Substitutions in a minibinder against an Oleiphilus uracil-DNA glycosylase-like protein

The target is a uracil-DNA glycosylase-like domain-containing protein from an unclassified Oleiphilus.

Target sequence: MTSTQPDKQIDVAFPPLESDKTRVLVLGSMPSQKSLELQQYYGHPQNAFWKIMATLTGVAHDADYQQRTLALMNKGVSVWDTIASCHRPGSMDADIDTRTVSVNDFCGFFERHPTLQIVLFNGQASAKTFQKHLGKSFLLERGLASSVMPSTSPAYAAMSLAHKEEIWLRALRILDREK

Starting binder: NSALRALDFLFLAMIQVPGEEEDKIDKEAEKKKDDDDDDDDEIAKKALIKAYSLVINLYDAFERELEKQ

Predicted starting complex, target first:
Amino acid sequence: MTSTQPDKQIDVAFPPLESDKTRVLVLGSMPSQKSLELQQYYGHPQNAFWKIMATLTGVAHDADYQQRTLALMNKGVSVWDTIASCHRPGSMDADIDTRTVSVNDFCGFFERHPTLQIVLFNGQASAKTFQKHLGKSFLLERGLASSVMPSTSPAYAAMSLAHKEEIWLRALRILDREK
Amino acid sequence: NSALRALDFLFLAMIQVPGEEEDKIDKEAEKKKDDDDDDDDEIAKKALIKAYSLVINLYDAFERELEKQ
Repeated sequence: MTSTQPDKQIDVAFPPLESDKTRVLVLGSMPSQKSLELQQYYGHPQNAFWKIMATLTGVAHDADYQQRTLALMNKGVSVWDTIASCHRPGSMDADIDTRTVSVNDFCGFFERHPTLQIVLFNGQASAKTFQKHLGKSFLLERGLASSVMPSTSPAYAAMSLAHKEEIWLRALRILDREK
Repeated sequence: NSALRALDFLFLAMIQVPGEEEDKIDKEAEKKKDDDDDDDDEIAKKALIKAYSLVINLYDAFERELEKQ
């Protein structure tokens, strides 16, 4: 007798956007339903992420996805999520069945990217998800700094795009320093 | 320059931006309308958001001074 009947669908997150120039990792928890439908990081048209990154890279937020991601990676920014796969019967992060969560291999990522300096969590929920599954000391024990950025999600409406951009771009000034 | 890098990391360590509140998507449509018992946390977050531009201006000013050497 199964406890859940209708085919437990496992949502699979994306591989990281990464390059040998990686200095910053932007980390979410799990792609939104819209991003999964589009198969693009931060794919919701109202998500501020690509508008903010357009200022960083000079590539417009509505340019081709591959152009946007290549420009971002060339600046030394990688993008990933904590959760590699999970069952999520609804469309919200709160709907994630935590018993089904598989986390990504961050130790492998850090080994591939010895130039990584900092993890920027895209929103408080992302930071909490990481701490829940990997532990509060995980990054510190590995000599990595981290900071929580205002969520780029349209659901985070308490802060204007302009304020989100100010904070994100100030945090990303590290990319202007010598490697 | 090590001073500029230290400033970058000081900013990153000092700024504690409230992200989307835990489950804010679920609550945004309702906004805790049942009762305002949690308003103290919400008031503090709004004040922090208003302060961010001031904090960034301060860090930008420090950066300009450090770049003058």

Nothing here has been assayed: all structures and effects on binding are model predictions.

Design 1. V17Y with D26M, both in binder helix 1, is expected to weaken the complex. V17 rests against target M149 and P150, while D26 has no lasting contact. Tyrosine may be too large for the valine site, but the variant has no reliable pose and neither substitution is tested alone. The starting binder remains the template, meaning the best design so far.

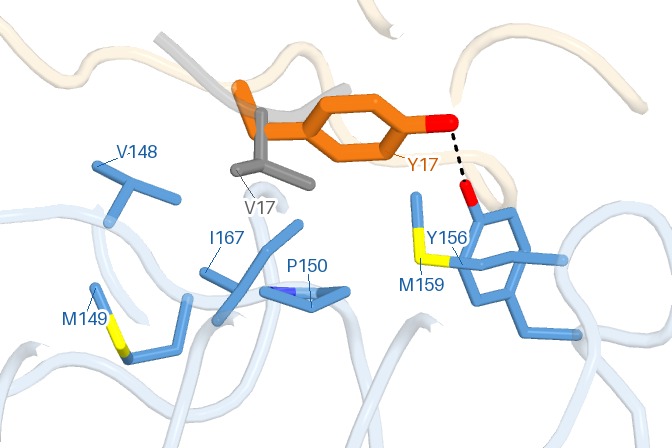
V17Y near target M149, P150 and Y156, with the old side chain gray, the new one orange and target residues blue. These views use one predicted model apiece and draw its polar contacts as dashes; the text counts only contacts that most of the models share.

Design 2. If the binder is given S53I in helix 2, it will likely bind the target less well. S53 hydrogen-bonds to target E166, which an isoleucine side chain cannot do. The variant cannot be placed with confidence, however, so the contacts do not establish the cause. The template is unchanged.

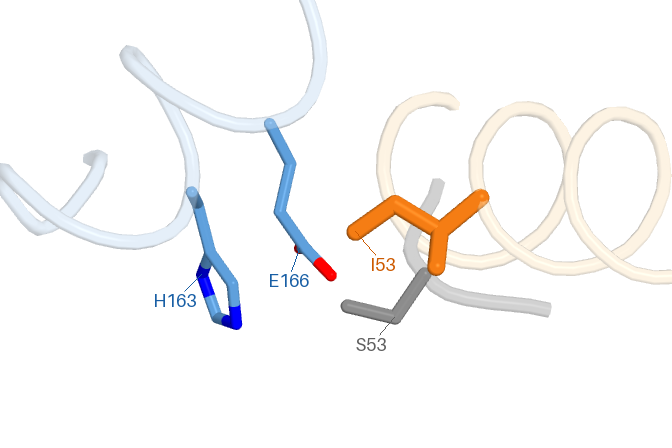
S53I, overlaid on the template's pose, beside target H163 and E166.

Design 3. With Y52K and I56V in helix 2, interaction with the target is predicted to be favoured. Y52 lies against target M159 and I167, and K52 keeps only I167, presumably through its aliphatic stem. V56 retains the isoleucine's contacts with target E166 and I167 and adds R170. Elsewhere, binder Q16 meets target S147, and binder P18 loses its backbone hydrogen bond to target Y156. Less bulk may let helix 2 seat better against the target helix. Both substitutions enter the template.

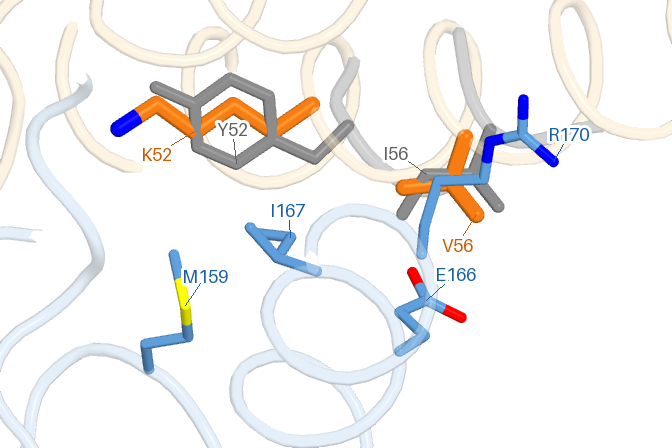
Y52K and I56V with target M159, E166, I167 and R170.

Design 4. By the model's reckoning, the D8W and E21H variant is a far weaker binder than the template. In helix 1, D8 forms salt bridges with target R170 and R177 and touches I174, while E21 lies against target Q124. No dependable pose emerges. Replacing a small acid among arginines with a bulky, neutral ring is a plausible cause, although E21H may contribute. Both are discarded.

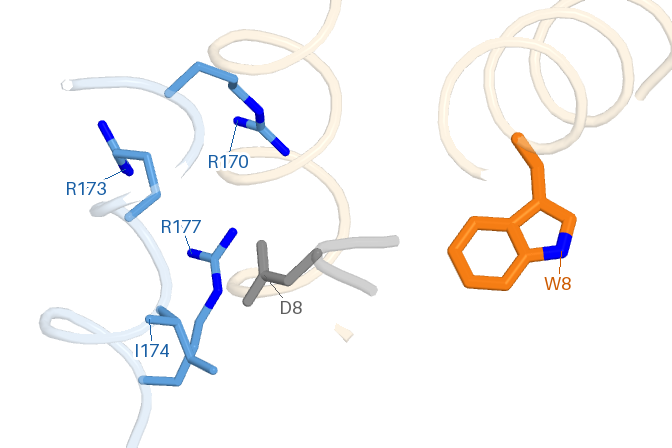
D8W, overlaid on the template's pose, among target R170, R173, I174 and R177.

Design 5. The combination of L4E, F11W, E20D and E67D is expected to weaken the complex greatly. In helix 1, L4 contacts target R177, F11 covers R170 and A171, and E20 meets Y156. E67, in helix 2, only grazes target R173 and R177. The larger tryptophan or the loss of the nonpolar leucine could disturb packing, but the pose is uncertain and the effects cannot be separated. The template stands.

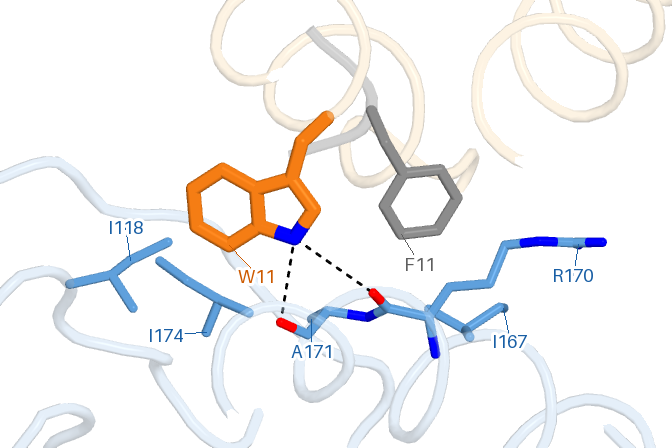
F11W near target I118, I167, R170, A171 and I174.

Design 6. If the binder is given Q16N in helix 1 and D60H in helix 2, it will likely bind far worse. Q16 rests on target strand residue S147, and D60 pairs with target R170. Asparagine has a shorter reach and histidine lacks the negative charge, so either could account for the absence of a trustworthy pose. Neither is kept.

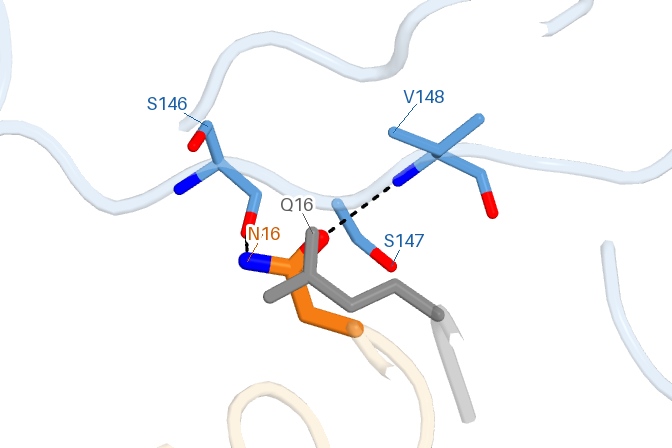
Q16N beside target S146, S147 and V148.

Design 7. With S53I, now made alongside K52 and V56, interaction with the target is predicted to be favoured. I53 trades the serine's hydrogen bond to target E166 for packing against H163, E166 and I167, while binder I49 loses contact with H163. The same substitution fares worse in design 2, which suggests that the changes at neighbouring positions 52 and 56 make room for it. I53 joins the template.

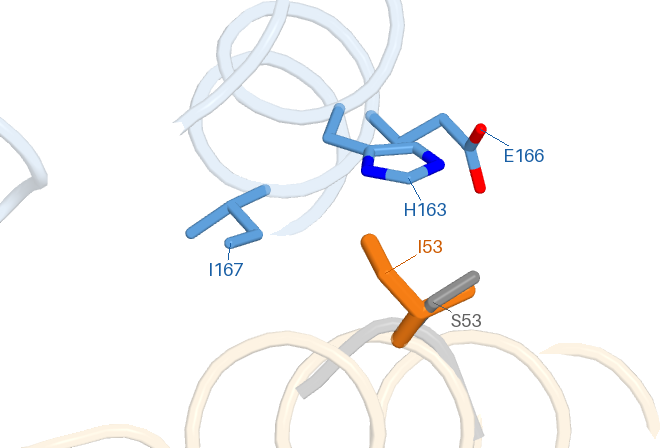
S53I against target H163, E166 and I167.

Design 8. By the model's reckoning, D8H with F9N gives a much weaker binder than the template. These adjacent helix 1 residues do different jobs: D8 pairs with target R170 and R177, and F9 covers the nonpolar I118, A145 and I174. The variant gives up both the charge and the hydrophobic ring, which probably explains why it finds no convincing pose. It is dropped.

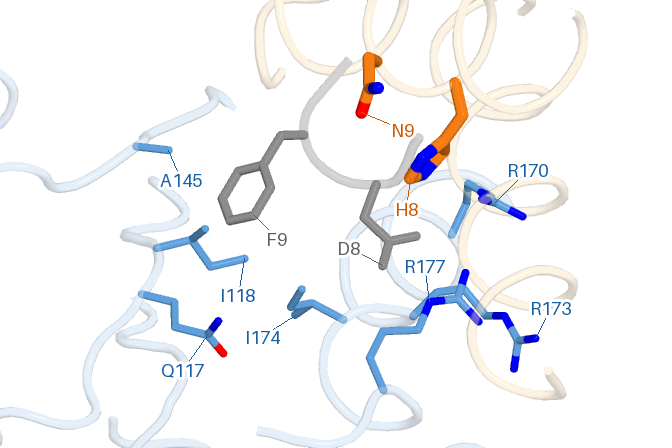
D8H and F9N, overlaid on the template's pose, near target I118, A145, R170, I174 and R177.

Design 9. L4A with I49L is expected to weaken the complex sharply. L4, near the start of helix 1, leans on target R177, and I49 in helix 2 meets the target loop at A158 and M159. Alanine offers less surface and leucine branches differently, but with the binder's placement unresolved, the contacts do not explain so large an effect. The template is retained.

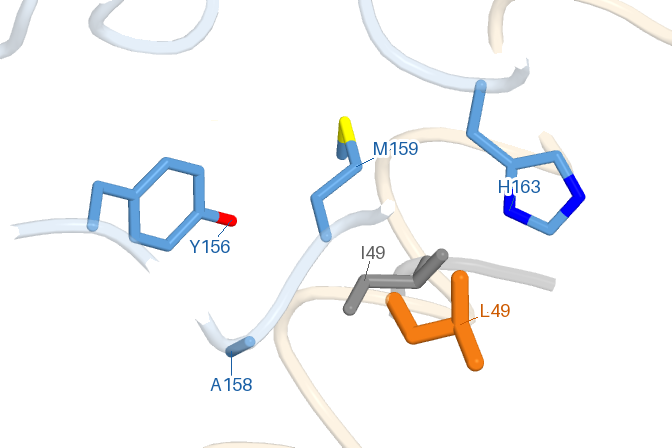
I49L, overlaid on the template's pose, near target Y156, A158, M159 and H163.

Design 10. If the binder is given F11Y and E67D, it will likely bind much worse. F11 in helix 1 sits on target R170 and A171, whereas E67 in helix 2 just brushes R173. No credible pose results. The added hydroxyl may fit poorly in a snug site, but E67D is also present in design 5, so position 11 is never isolated. Neither substitution is adopted.

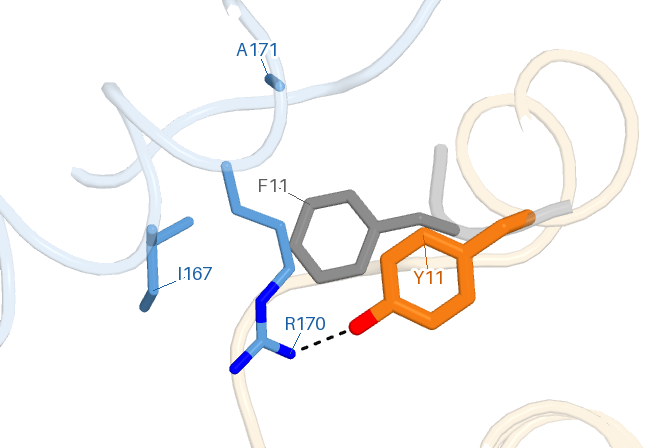
F11Y beside target I167, R170 and A171.

Design 11. With L12K and Y59K, interaction with the target is predicted to be strongly disfavoured. L12 in helix 1 nestles against target I118, S147 and A171, and its backbone hydrogen-bonds to S147. Y59 in helix 2 has only marginal contact with target R170. The pose becomes unreliable, perhaps because one lysine brings charge into a largely nonpolar site and the other lies near an arginine. The template stays.

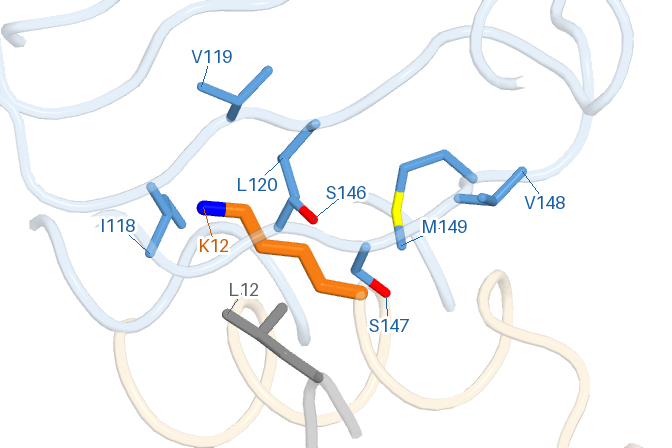
L12K, overlaid on the template's pose, near target I118, L120 and S146 to M149.

Design 12. By the model's reckoning, the E63L and E67K variant binds far more weakly than the template. Late in helix 2, E63 forms salt bridges with target R170, R173 and R177, and E67 lies at the edge of R173. Removing one acid and reversing the charge of the other probably spoils the match to this basic patch, and no firm pose is found. Both are set aside.

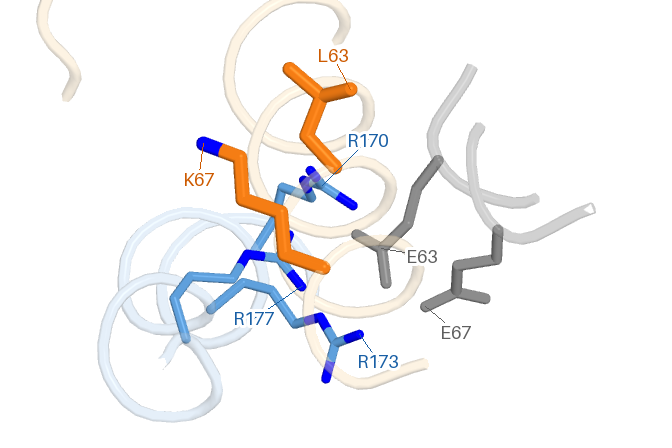
E63L and E67K, overlaid on the template's pose, facing target R170, R173 and R177.

Design 13. The set K27E, E28Q, A29M and L54D is expected to strengthen the complex. None of the original residues, three in helix 1 and L54 in helix 2, holds a steady target contact. E27 now forms a salt bridge with target K128, and binder D23 comes to rest on target Q124, while Q28, M29 and D54 still make no lasting contact. The charge reversal at 27 is the likeliest contributor, though it is not tested alone. All four enter the template.

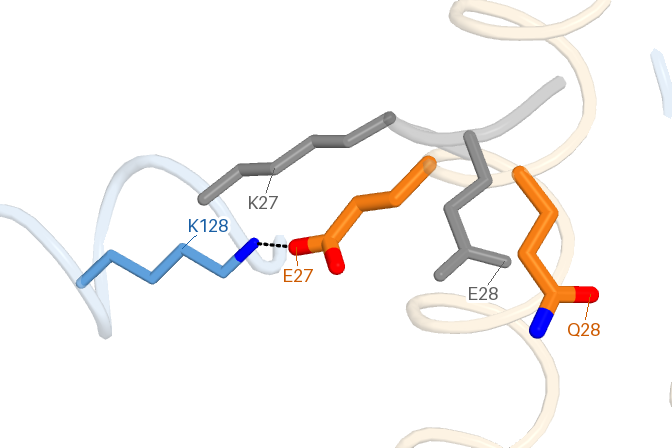
K27E and E28Q near target K128, with the old binder overlaid on the new pose.

Design 14. If the binder is given L12P and V56T, it will likely bind far worse. Proline at 12 removes the leucine that fits against target I118, S147 and A171, and it tends to distort helices. Threonine at 56 puts a hydroxyl where valine meets target E166, I167 and R170. Either might explain the lack of a well-defined pose. The template is unchanged.

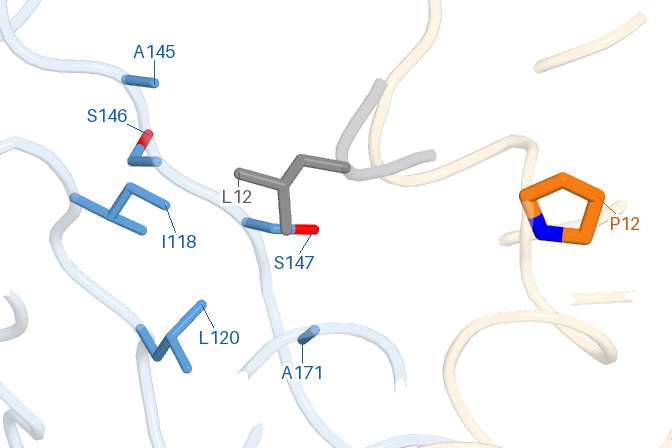
L12P, overlaid on the template's pose, near target I118, L120, S147 and A171.

Design 15. With D8E and I49W, interaction with the target is predicted to be heavily disfavoured. D8 pairs with target R170 and R177 and lies against R173 and I174, and glutamate keeps its charge but is longer. Tryptophan is much larger than I49, which contacts target A158 and M159. The variant has no secure pose, possibly because one or both sites cannot take the extra size. It is not carried forward.

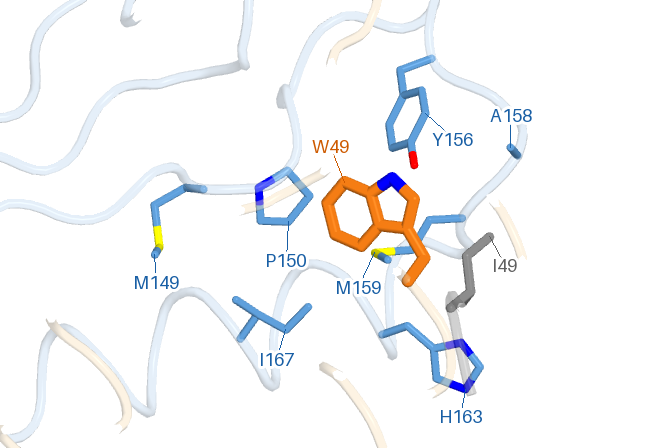
I49W near target M149, Y156, A158, M159 and H163.

Design 16. By the model's reckoning, P18L with G19S gives a far stronger binder than the template. Neither original residue, both in helix 1, has a persistent target contact. L18 still has none, but S19 touches target V148 and hydrogen-bonds to its backbone. Binder Q16 gains a backbone hydrogen bond to target S147, binder E22 and D23 reach target Y156 and K128 respectively, and binder K45 leaves target A158. Replacing proline and glycine, both poor helix formers, may steady this segment along the target strand. The pair enters the template.

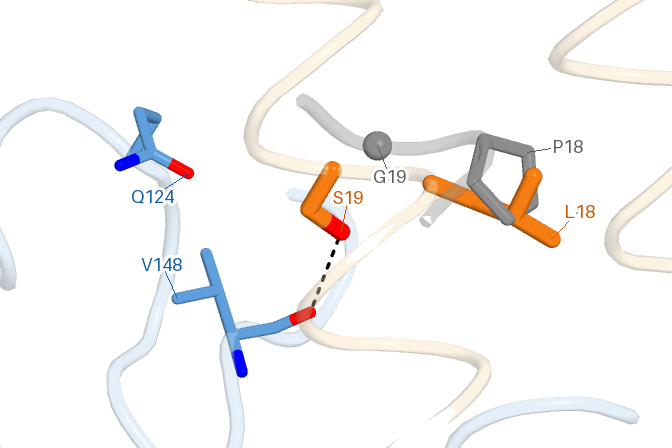
P18L and G19S near target Q124 and V148.

Design 17. E20D with E65A is expected to leave the complex about as strong as before. In helix 1, E20 only skims target Q124, whereas the shorter D20 hydrogen-bonds to it. Position 65 in helix 2 has no steady contact with either side chain. Binder D23 loses its packing against target K128, which may offset the new bond. The template is kept.

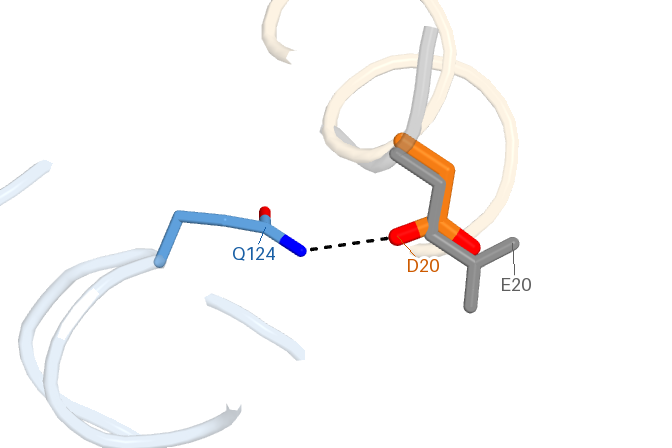
E20D beside target Q124.

Design 18. If the binder is given A44K and L48A, it will likely bind much as the template does. Neither helix 2 position engages the target steadily before or after, which is consistent with the neutral result, although binder D23 again loses its packing on target K128. These substitutions are not retained.

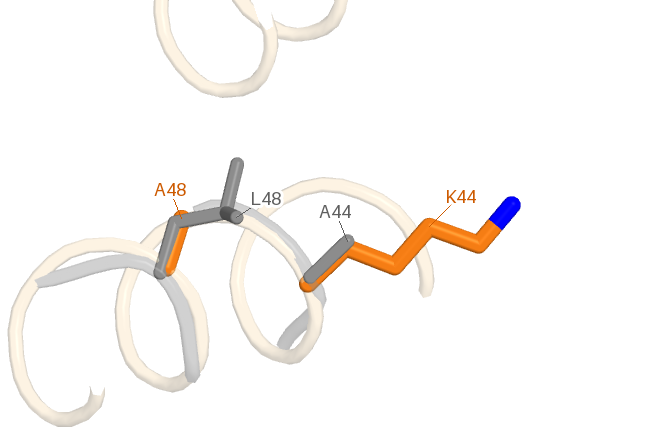
A44K and L48A, with no target residue close enough to be drawn.

The best binder overall is design 16, which has a confidently modelled interface and is predicted to bind far better than the start. It carries P18L, G19S, K27E, E28Q, A29M, Y52K, S53I, L54D and I56V.

Final binder: NSALRALDFLFLAMIQVLSEEEDKIDEQMEKKKDDDDDDDDEIAKKALIKAKIDVVNLYDAFERELEKQ

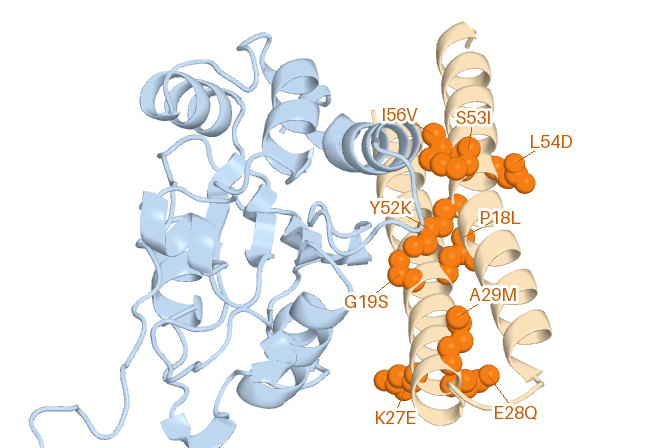
The final complex, with the target pale blue, the binder pale orange and side chains that differ from the start as orange spheres.

The predictions favour acids at binder positions 8, 60 and 63, facing the target's cluster of R170, R173 and R177. They also favour hydrophobic residues in helix 1: L4 on target R177, and F9, F11 and L12 across target I118, A145, A171 and I174. Further along, polar Q16 and S19 hydrogen-bond with the target strand at S147 and V148, E22 bonds to target Y156, and the acids D23 and E27 pair with target K128. In helix 2, the preferred side chains are compact and branched, with I49 at target A158 and M159, and I53 and V56 beside K52 around target I167. Isoleucine at 53 is favoured only after the changes at 52 and 56.

The predictions argue against removing acids near the arginines, placing charge or proline at 12, making position 9 polar, and enlarging 8, 11, 17 or 49. These cautions rest on combined substitutions, so they apply less certainly to any single position.